Side-chain swaps in an antibody Fv against FliT

The target is the flagellar protein FliT from Paenibacillus. Its site is a mostly helical surface on which hydrophobic patches lie beside acidic and amide side chains. Every structure and binding outcome described here is computed rather than measured.

Target sequence: MDNPIVTLKCATDKIMKGLNELSYEELEQFIEDREKLINMLPDFFETHSITLEDKNDLEYILNYDIALQDRMNHLKAEAAIWLAQRSVAKSQRNAYDSKYSSDSVLMDKRE

Starting Fv: VH: QVQLVQSGAEVKKPGASVKVSCKAFGYTFTWQLIHWVRQAPGQGLEWVGWIYPIADIPNYAQKFQGRVTMTRDTSISTAYMELSRLRSDDTAVYYCARAKKLGRYFKIWGQGTMVTVSS VL: DIQMTQSPSSVSASVGDRVTIACRASESVNYSLNWYQQRPGKAPQLLIYAALFLQSGVPSRFSGSGSGTDFTLTINSLQPEDFATYYCQQGRSLHLTFGGGTKLEIK

Binder residues carry H: or L: for the heavy or light chain, and target residues have no prefix. Numbering is sequential along each chain. At the start, the heavy chain covers I38, L41, F45 and L62 and forms a salt bridge with E35, while the light chain lies along the stretch from I66 to A80. Each variant is built on the running best, initially this Fv, and compared with it.

The first variant combines L:Y31V and L:L94K and is a far poorer predicted binder. L:Y31 in CDR-L1 originally lies against N73, H74 and A77, and L:L94 in CDR-L3 against I66. The variant cannot be placed reliably, so its contacts are unknown. Shrinking a ring and charging a hydrophobic position could each cost packing, and neither swap is kept.

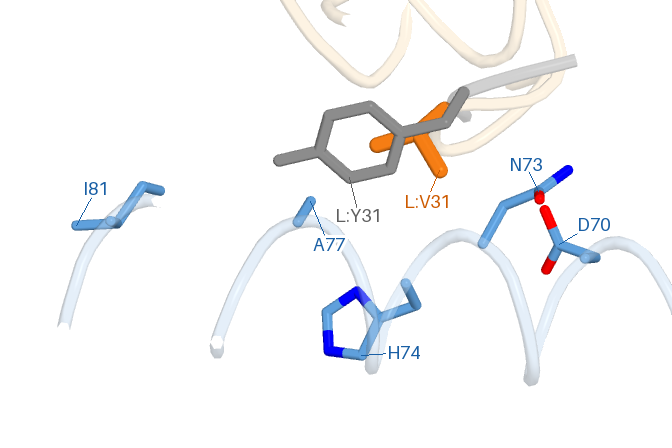
The L:Y31V swap near N73, H74 and A77, with the old side chain gray, the new one orange and target residues blue. Throughout, dashed lines are the polar contacts of just the one model drawn; the discussion ignores those that don't recur across predictions.

With H:G103Q in CDR-H3, the modelled interaction gets stronger. Glycine has no consistent partner, whereas glutamine just reaches Q69. Elsewhere H:Y52 gains packing on L58 and L:Y49 a hydrogen bond to K76, although H:R104 leaves I66. The benefit may owe more to these adjustments than to the glutamine's own faint contact. This variant becomes the running best.

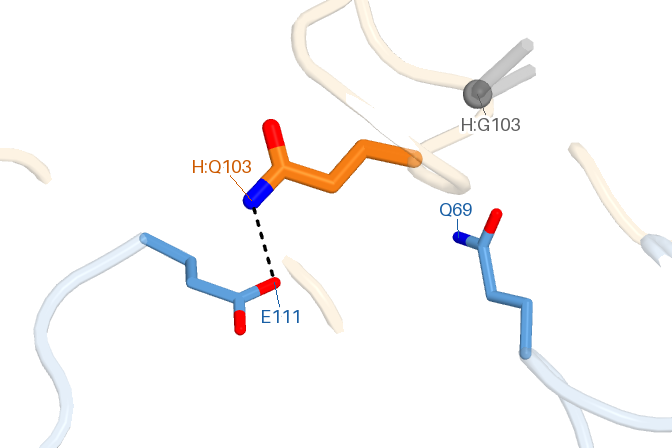
H:G103Q, with Q69 and E111.

The swap H:W31K in CDR-H1 leaves predicted binding about the same. Tryptophan rests on I38 and L41, while lysine only grazes N39. The Fv shifts, however, bringing H:I57 against L58 and L62, which may repay the lost hydrophobic contact. The running best retains tryptophan.

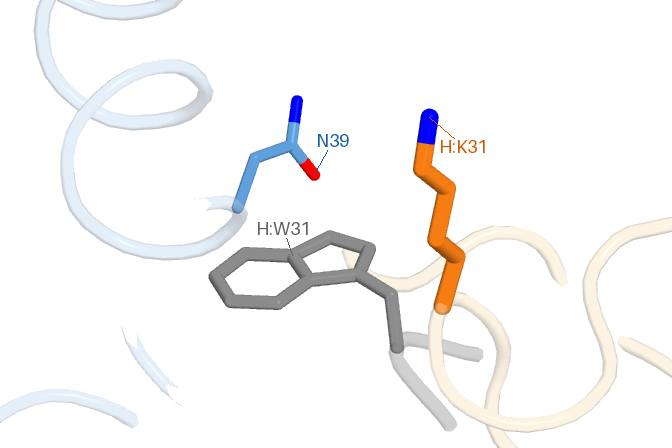
H:W31K near N39, with the old binder laid onto the new pose.

Together, H:Y52R and H:L102D are strongly disfavored by the calculation. In the running best, H:Y52 in CDR-H2 covers L58 and L62, and H:L102 in CDR-H3 sits among I31, D65 and L68. No dependable pose emerges for the variant. Both swaps put charge against hydrophobic surface, and the aspartate may also repel D65, so either could be responsible. Both are dropped.

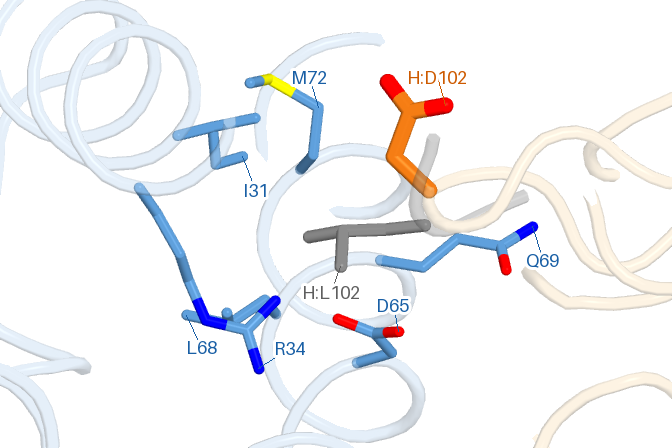
H:L102D, with I31, D65 and L68 among the surrounding residues.

A variant carrying H:Y105E and L:G91S is expected to be a stronger binder. Neither original residue, in CDR-H3 and CDR-L3 respectively, holds a steady contact, and both replacements brush Q69. Packing also appears between H:T28 and P42, H:W31 and L8, and H:R104 and I66. Polar groups plausibly suit the amide of Q69, though the two contributions cannot be separated. Both swaps are carried forward.

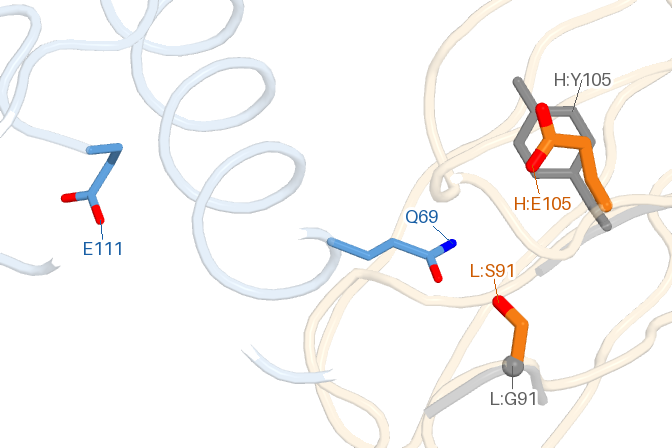
H:Y105E and L:G91S, with Q69 and E111.

Pairing H:E105L with L:F53Q is predicted to weaken binding. Leucine loses the glutamate's light touch on Q69. In CDR-L2, the phenylalanine ring lies across K76, A77 and A80, which glutamine merely skims. Small alanines leave room for a flat ring, so this may be a real loss of fit. A new salt bridge from H:R104 to D65 is among gains that fail to compensate, and the pair is set aside.

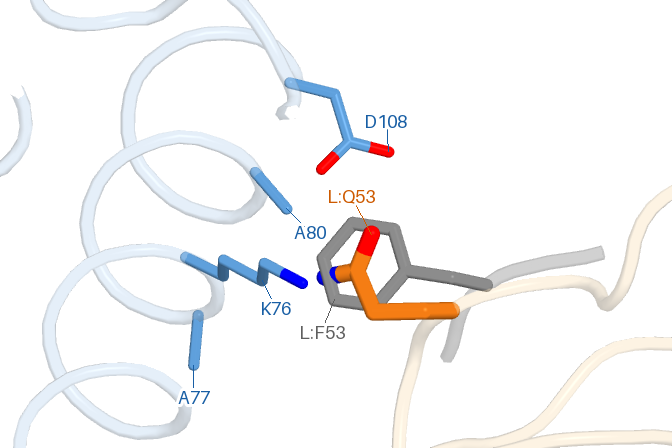
L:F53Q beside K76, A77 and A80.

H:I54Y, in CDR-H2, gives a poorer predicted binder. Isoleucine contacts L41, F45 and L58. Tyrosine trades L58 for P42 and adds a hydrogen bond to the backbone of L41, but the pose moves, and H:T28, H:W31 and H:L33 lose their packing on P42, L8 and L62 respectively. Accommodating the larger ring seems to cost more than it returns, so isoleucine stays.

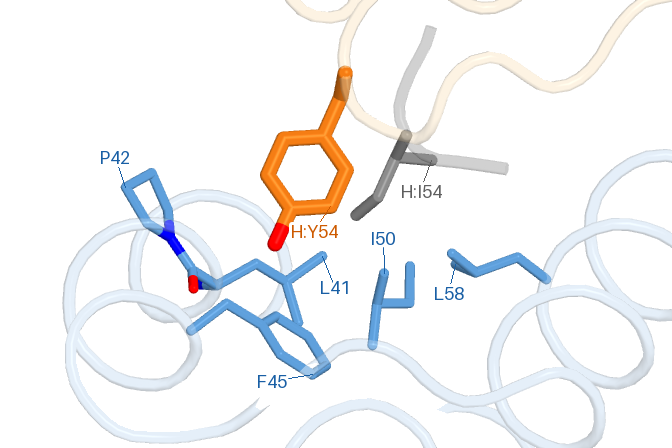
H:I54Y among L41, P42, F45 and L58.

When H:A55W and H:I57K are made together in the same loop, the modelled interaction gets weaker. Alanine sits against L58, whereas tryptophan lies on K55 and E59. Lysine replaces the isoleucine's packing on E59 with a salt bridge. The Fv shifts, parting H:Y52 from L58 and H:L33 from L62, and the new charge pair may be poor payment for that hydrophobic contact. Neither swap is retained.

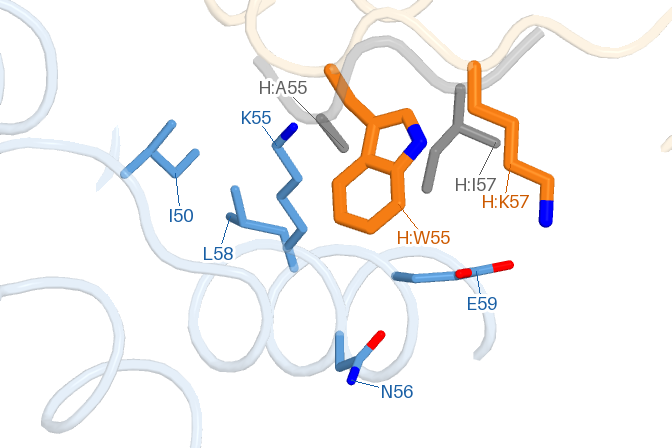
H:A55W and H:I57K, with K55, L58 and E59.

Combining H:I54L with L:L94R makes no clear difference to predicted binding. Leucine keeps L41 and exchanges F45 and L58 for P42. Arginine only brushes N63 and I66, where L:L94 had rested on L62 and I66. In the shifted pose H:I57 gains K55 and L58 while H:W31 loses I38, so gains and losses may cancel. The running best is unchanged.

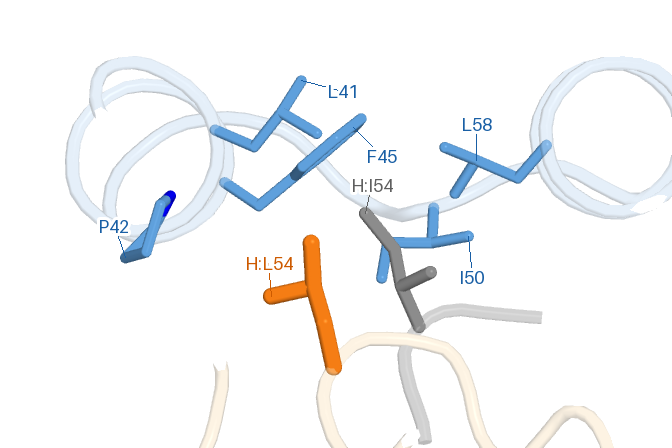
H:I54L near L41, P42, F45 and L58.

The CDR-H3 pair H:Q103K and H:E105Y is disfavored by the calculation. Both old residues lightly touch Q69, and both new ones engage E111, lysine through a salt bridge and tyrosine through a hydrogen bond and packing. Meanwhile the pose changes, and H:T28 loses P42 and H:L33 loses L62. Bonds to E111, at the end of a possibly mobile tail, may be worth little. The pair is discarded.

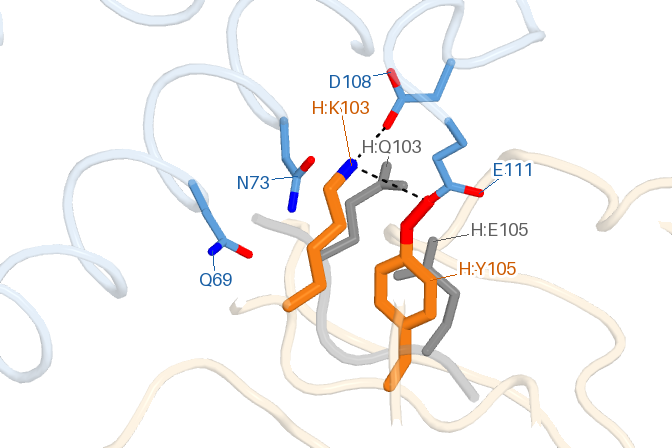
H:Q103K and H:E105Y, with Q69, N73 and E111.

Brought together, H:W31K and H:I54L are predicted to strengthen binding. Tryptophan's contacts with L8, I38, L41 and I61 give way to lysine lying against N39 and P42, and leucine retains only L41 of the isoleucine's partners. The Fv resettles, with H:I57 on K55 and L58 and L:S32 hydrogen bonding to D70. Neither swap brought a gain in its earlier setting, which suggests that the benefit depends on context and overall seating. Both enter the running best.

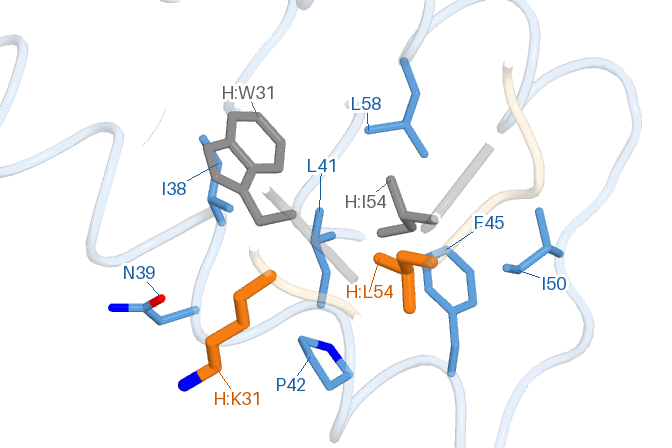
H:W31K and H:I54L, with I38, N39, L41 and P42.

On its own, H:A55W is expected to give a much weaker binder. Alanine lies just within reach of I50, K55 and L58, while tryptophan spreads over L41, P42, F45, I50 and L58. The loss of H:I57 packing on K55 hardly explains so large a drop. Crowding is possible, since both variants with tryptophan here fare poorly. Alanine remains.

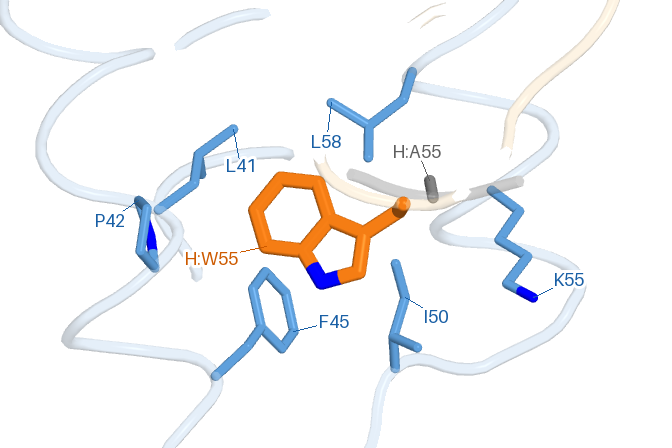
H:A55W amid L41, P42, F45, I50 and L58.

The CDR-H3 swap H:K101P yields a better predicted binder. Lysine's salt bridge with E35 is replaced by proline packing against I38, and the neighboring H:K100 takes over the bridge. The loop thus adds a hydrophobic contact while E35 keeps a partner, and proline may also stiffen it. Although H:Q103 loses Q69 and L:L94 loses N63, this variant becomes the running best.

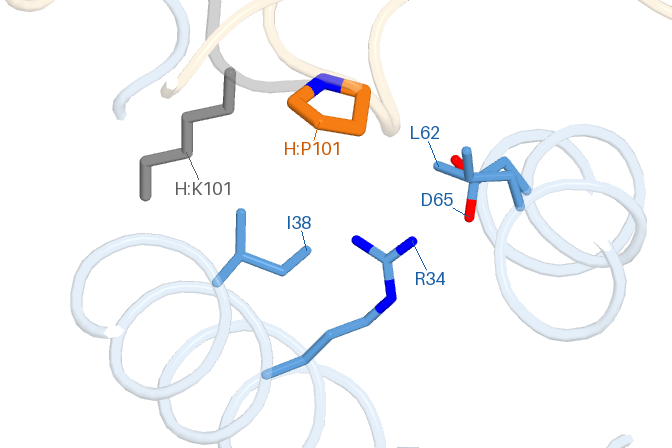
H:K101P near R34 and I38, with the old binder laid onto the new pose.

With H:K31W and L:N30S, the modelled interaction gets far weaker. Tryptophan meets N39 and P42 just as lysine does. In CDR-L1, however, asparagine packs and hydrogen bonds with D70, while the shorter serine scarcely reaches D70 and H74. That lost bond is a plausible cause, though the variant does not isolate it. Neither swap goes forward.

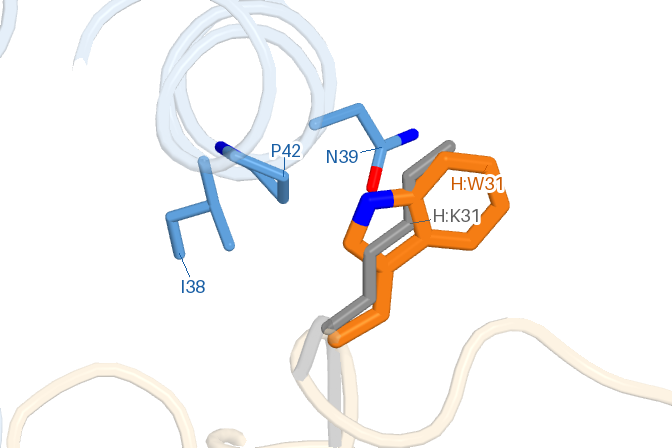
H:K31W beside I38, N39 and P42.

A variant with H:R104N and L:L54D is expected to bind more weakly. Asparagine preserves the arginine's contact with I66, and the CDR-L2 position has no steady partner before or after. Apart from H:K100 losing its packing on E35, the contacts explain little. Both swaps make the binder more negative, which may suit this acidic site poorly. The running best stands.

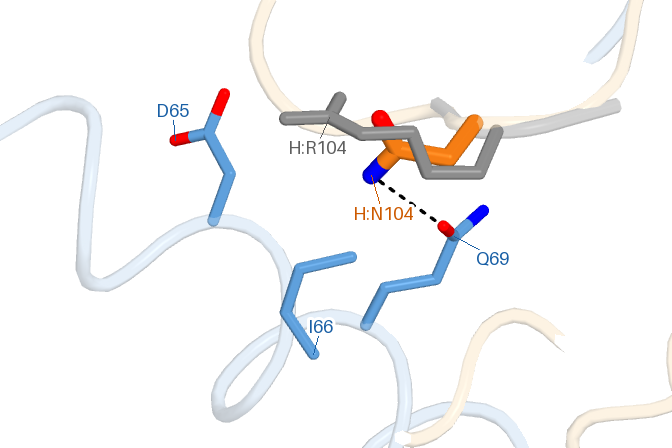
H:R104N, with D65, I66 and Q69.

H:Q103E together with L:S32R is heavily disfavored by the calculation. In the running best, glutamine lies against R110, and the CDR-L1 serine hydrogen bonds to D70 and N73. The variant has no trustworthy placement. Arginine may be too long for the serine's niche, but the added charge in CDR-H3 could also contribute, and both swaps are rejected.

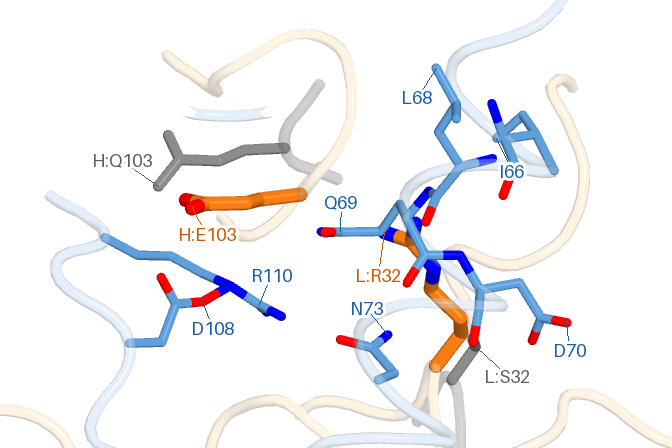
L:S32R and H:Q103E near D70, N73 and R110, with the variant laid onto the earlier design's pose.

Making H:K107S and L:A50L is predicted to weaken binding greatly. Serine gives up the CDR-H3 lysine's contact with E111, while leucine in CDR-L2 keeps the alanine's contact with N73 and adds K76. Farther away, H:K31 loses P42 and the H:K100 salt bridge with E35 breaks. Either the extra bulk or the lost charge might disturb the wider fit. Neither swap is kept.

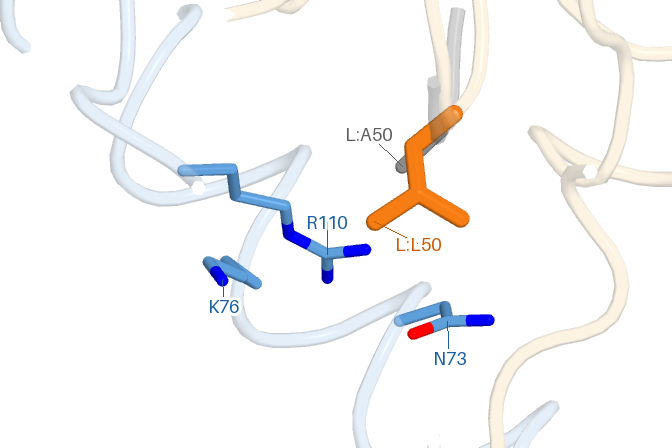
L:A50L near N73, K76 and R110.

The best design overall carries H:W31K, H:I54L, H:K101P, H:G103Q, H:Y105E and L:G91S. It is a far better predicted binder than the start, and its interface is modelled with confidence.

Final Fv: VH: QVQLVQSGAEVKKPGASVKVSCKAFGYTFTKQLIHWVRQAPGQGLEWVGWIYPLADIPNYAQKFQGRVTMTRDTSISTAYMELSRLRSDDTAVYYCARAKPLQREFKIWGQGTMVTVSS VL: DIQMTQSPSSVSASVGDRVTIACRASESVNYSLNWYQQRPGKAPQLLIYAALFLQSGVPSRFSGSGSGTDFTLTINSLQPEDFATYYCQQSRSLHLTFGGGTKLEIK

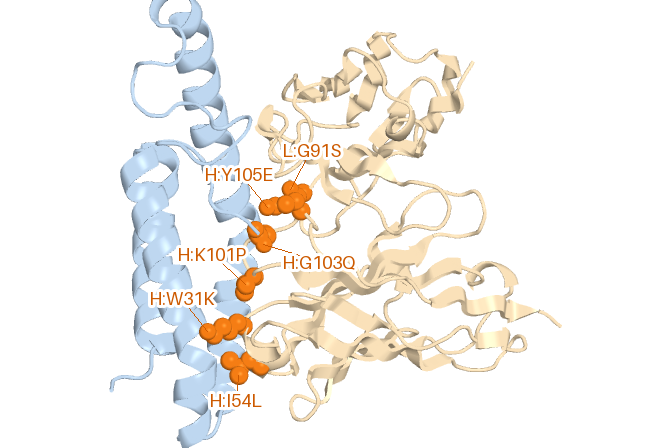
The final complex, with the target pale blue, the binder pale orange and side chains that differ from the start as orange spheres.

Against this target, the predictions favor hydrophobic heavy-chain side chains over the nonpolar patches: H:W50 and H:Y52 at L62, H:I57 at L58, H:L54 at L41, H:P101 at I38, and H:L102 at I31 and L68. H:K31 lies along N39 and P42. Complementary charges accompany this packing, with H:K100 bridging to E35, H:K107 against E111, and H:E105 bridging to R110 while hydrogen bonding to Q69. Glutamine is preferred to glycine at H:103.

On the light chain, the favored design lays L:Y31, L:L52 and L:F53 over the surface around A77, and L:L94 on I66. Compact hydrogen-bonding side chains, L:N30 and L:S32, serve the D70 and N73 patch, where L:R92 adds a salt bridge. Much of this evidence comes from paired swaps, so individual preferences are tentative.

The predictions disfavor bulky aromatics at H:54 and H:55. They also disfavor variants that charge H:52 and H:102, enlarge L:32 or L:50, shorten L:30, remove the rings at L:31 or L:53, or strip positive charge from H:104 or H:107. A new contact appears to help only when the rest of the Fv stays well seated.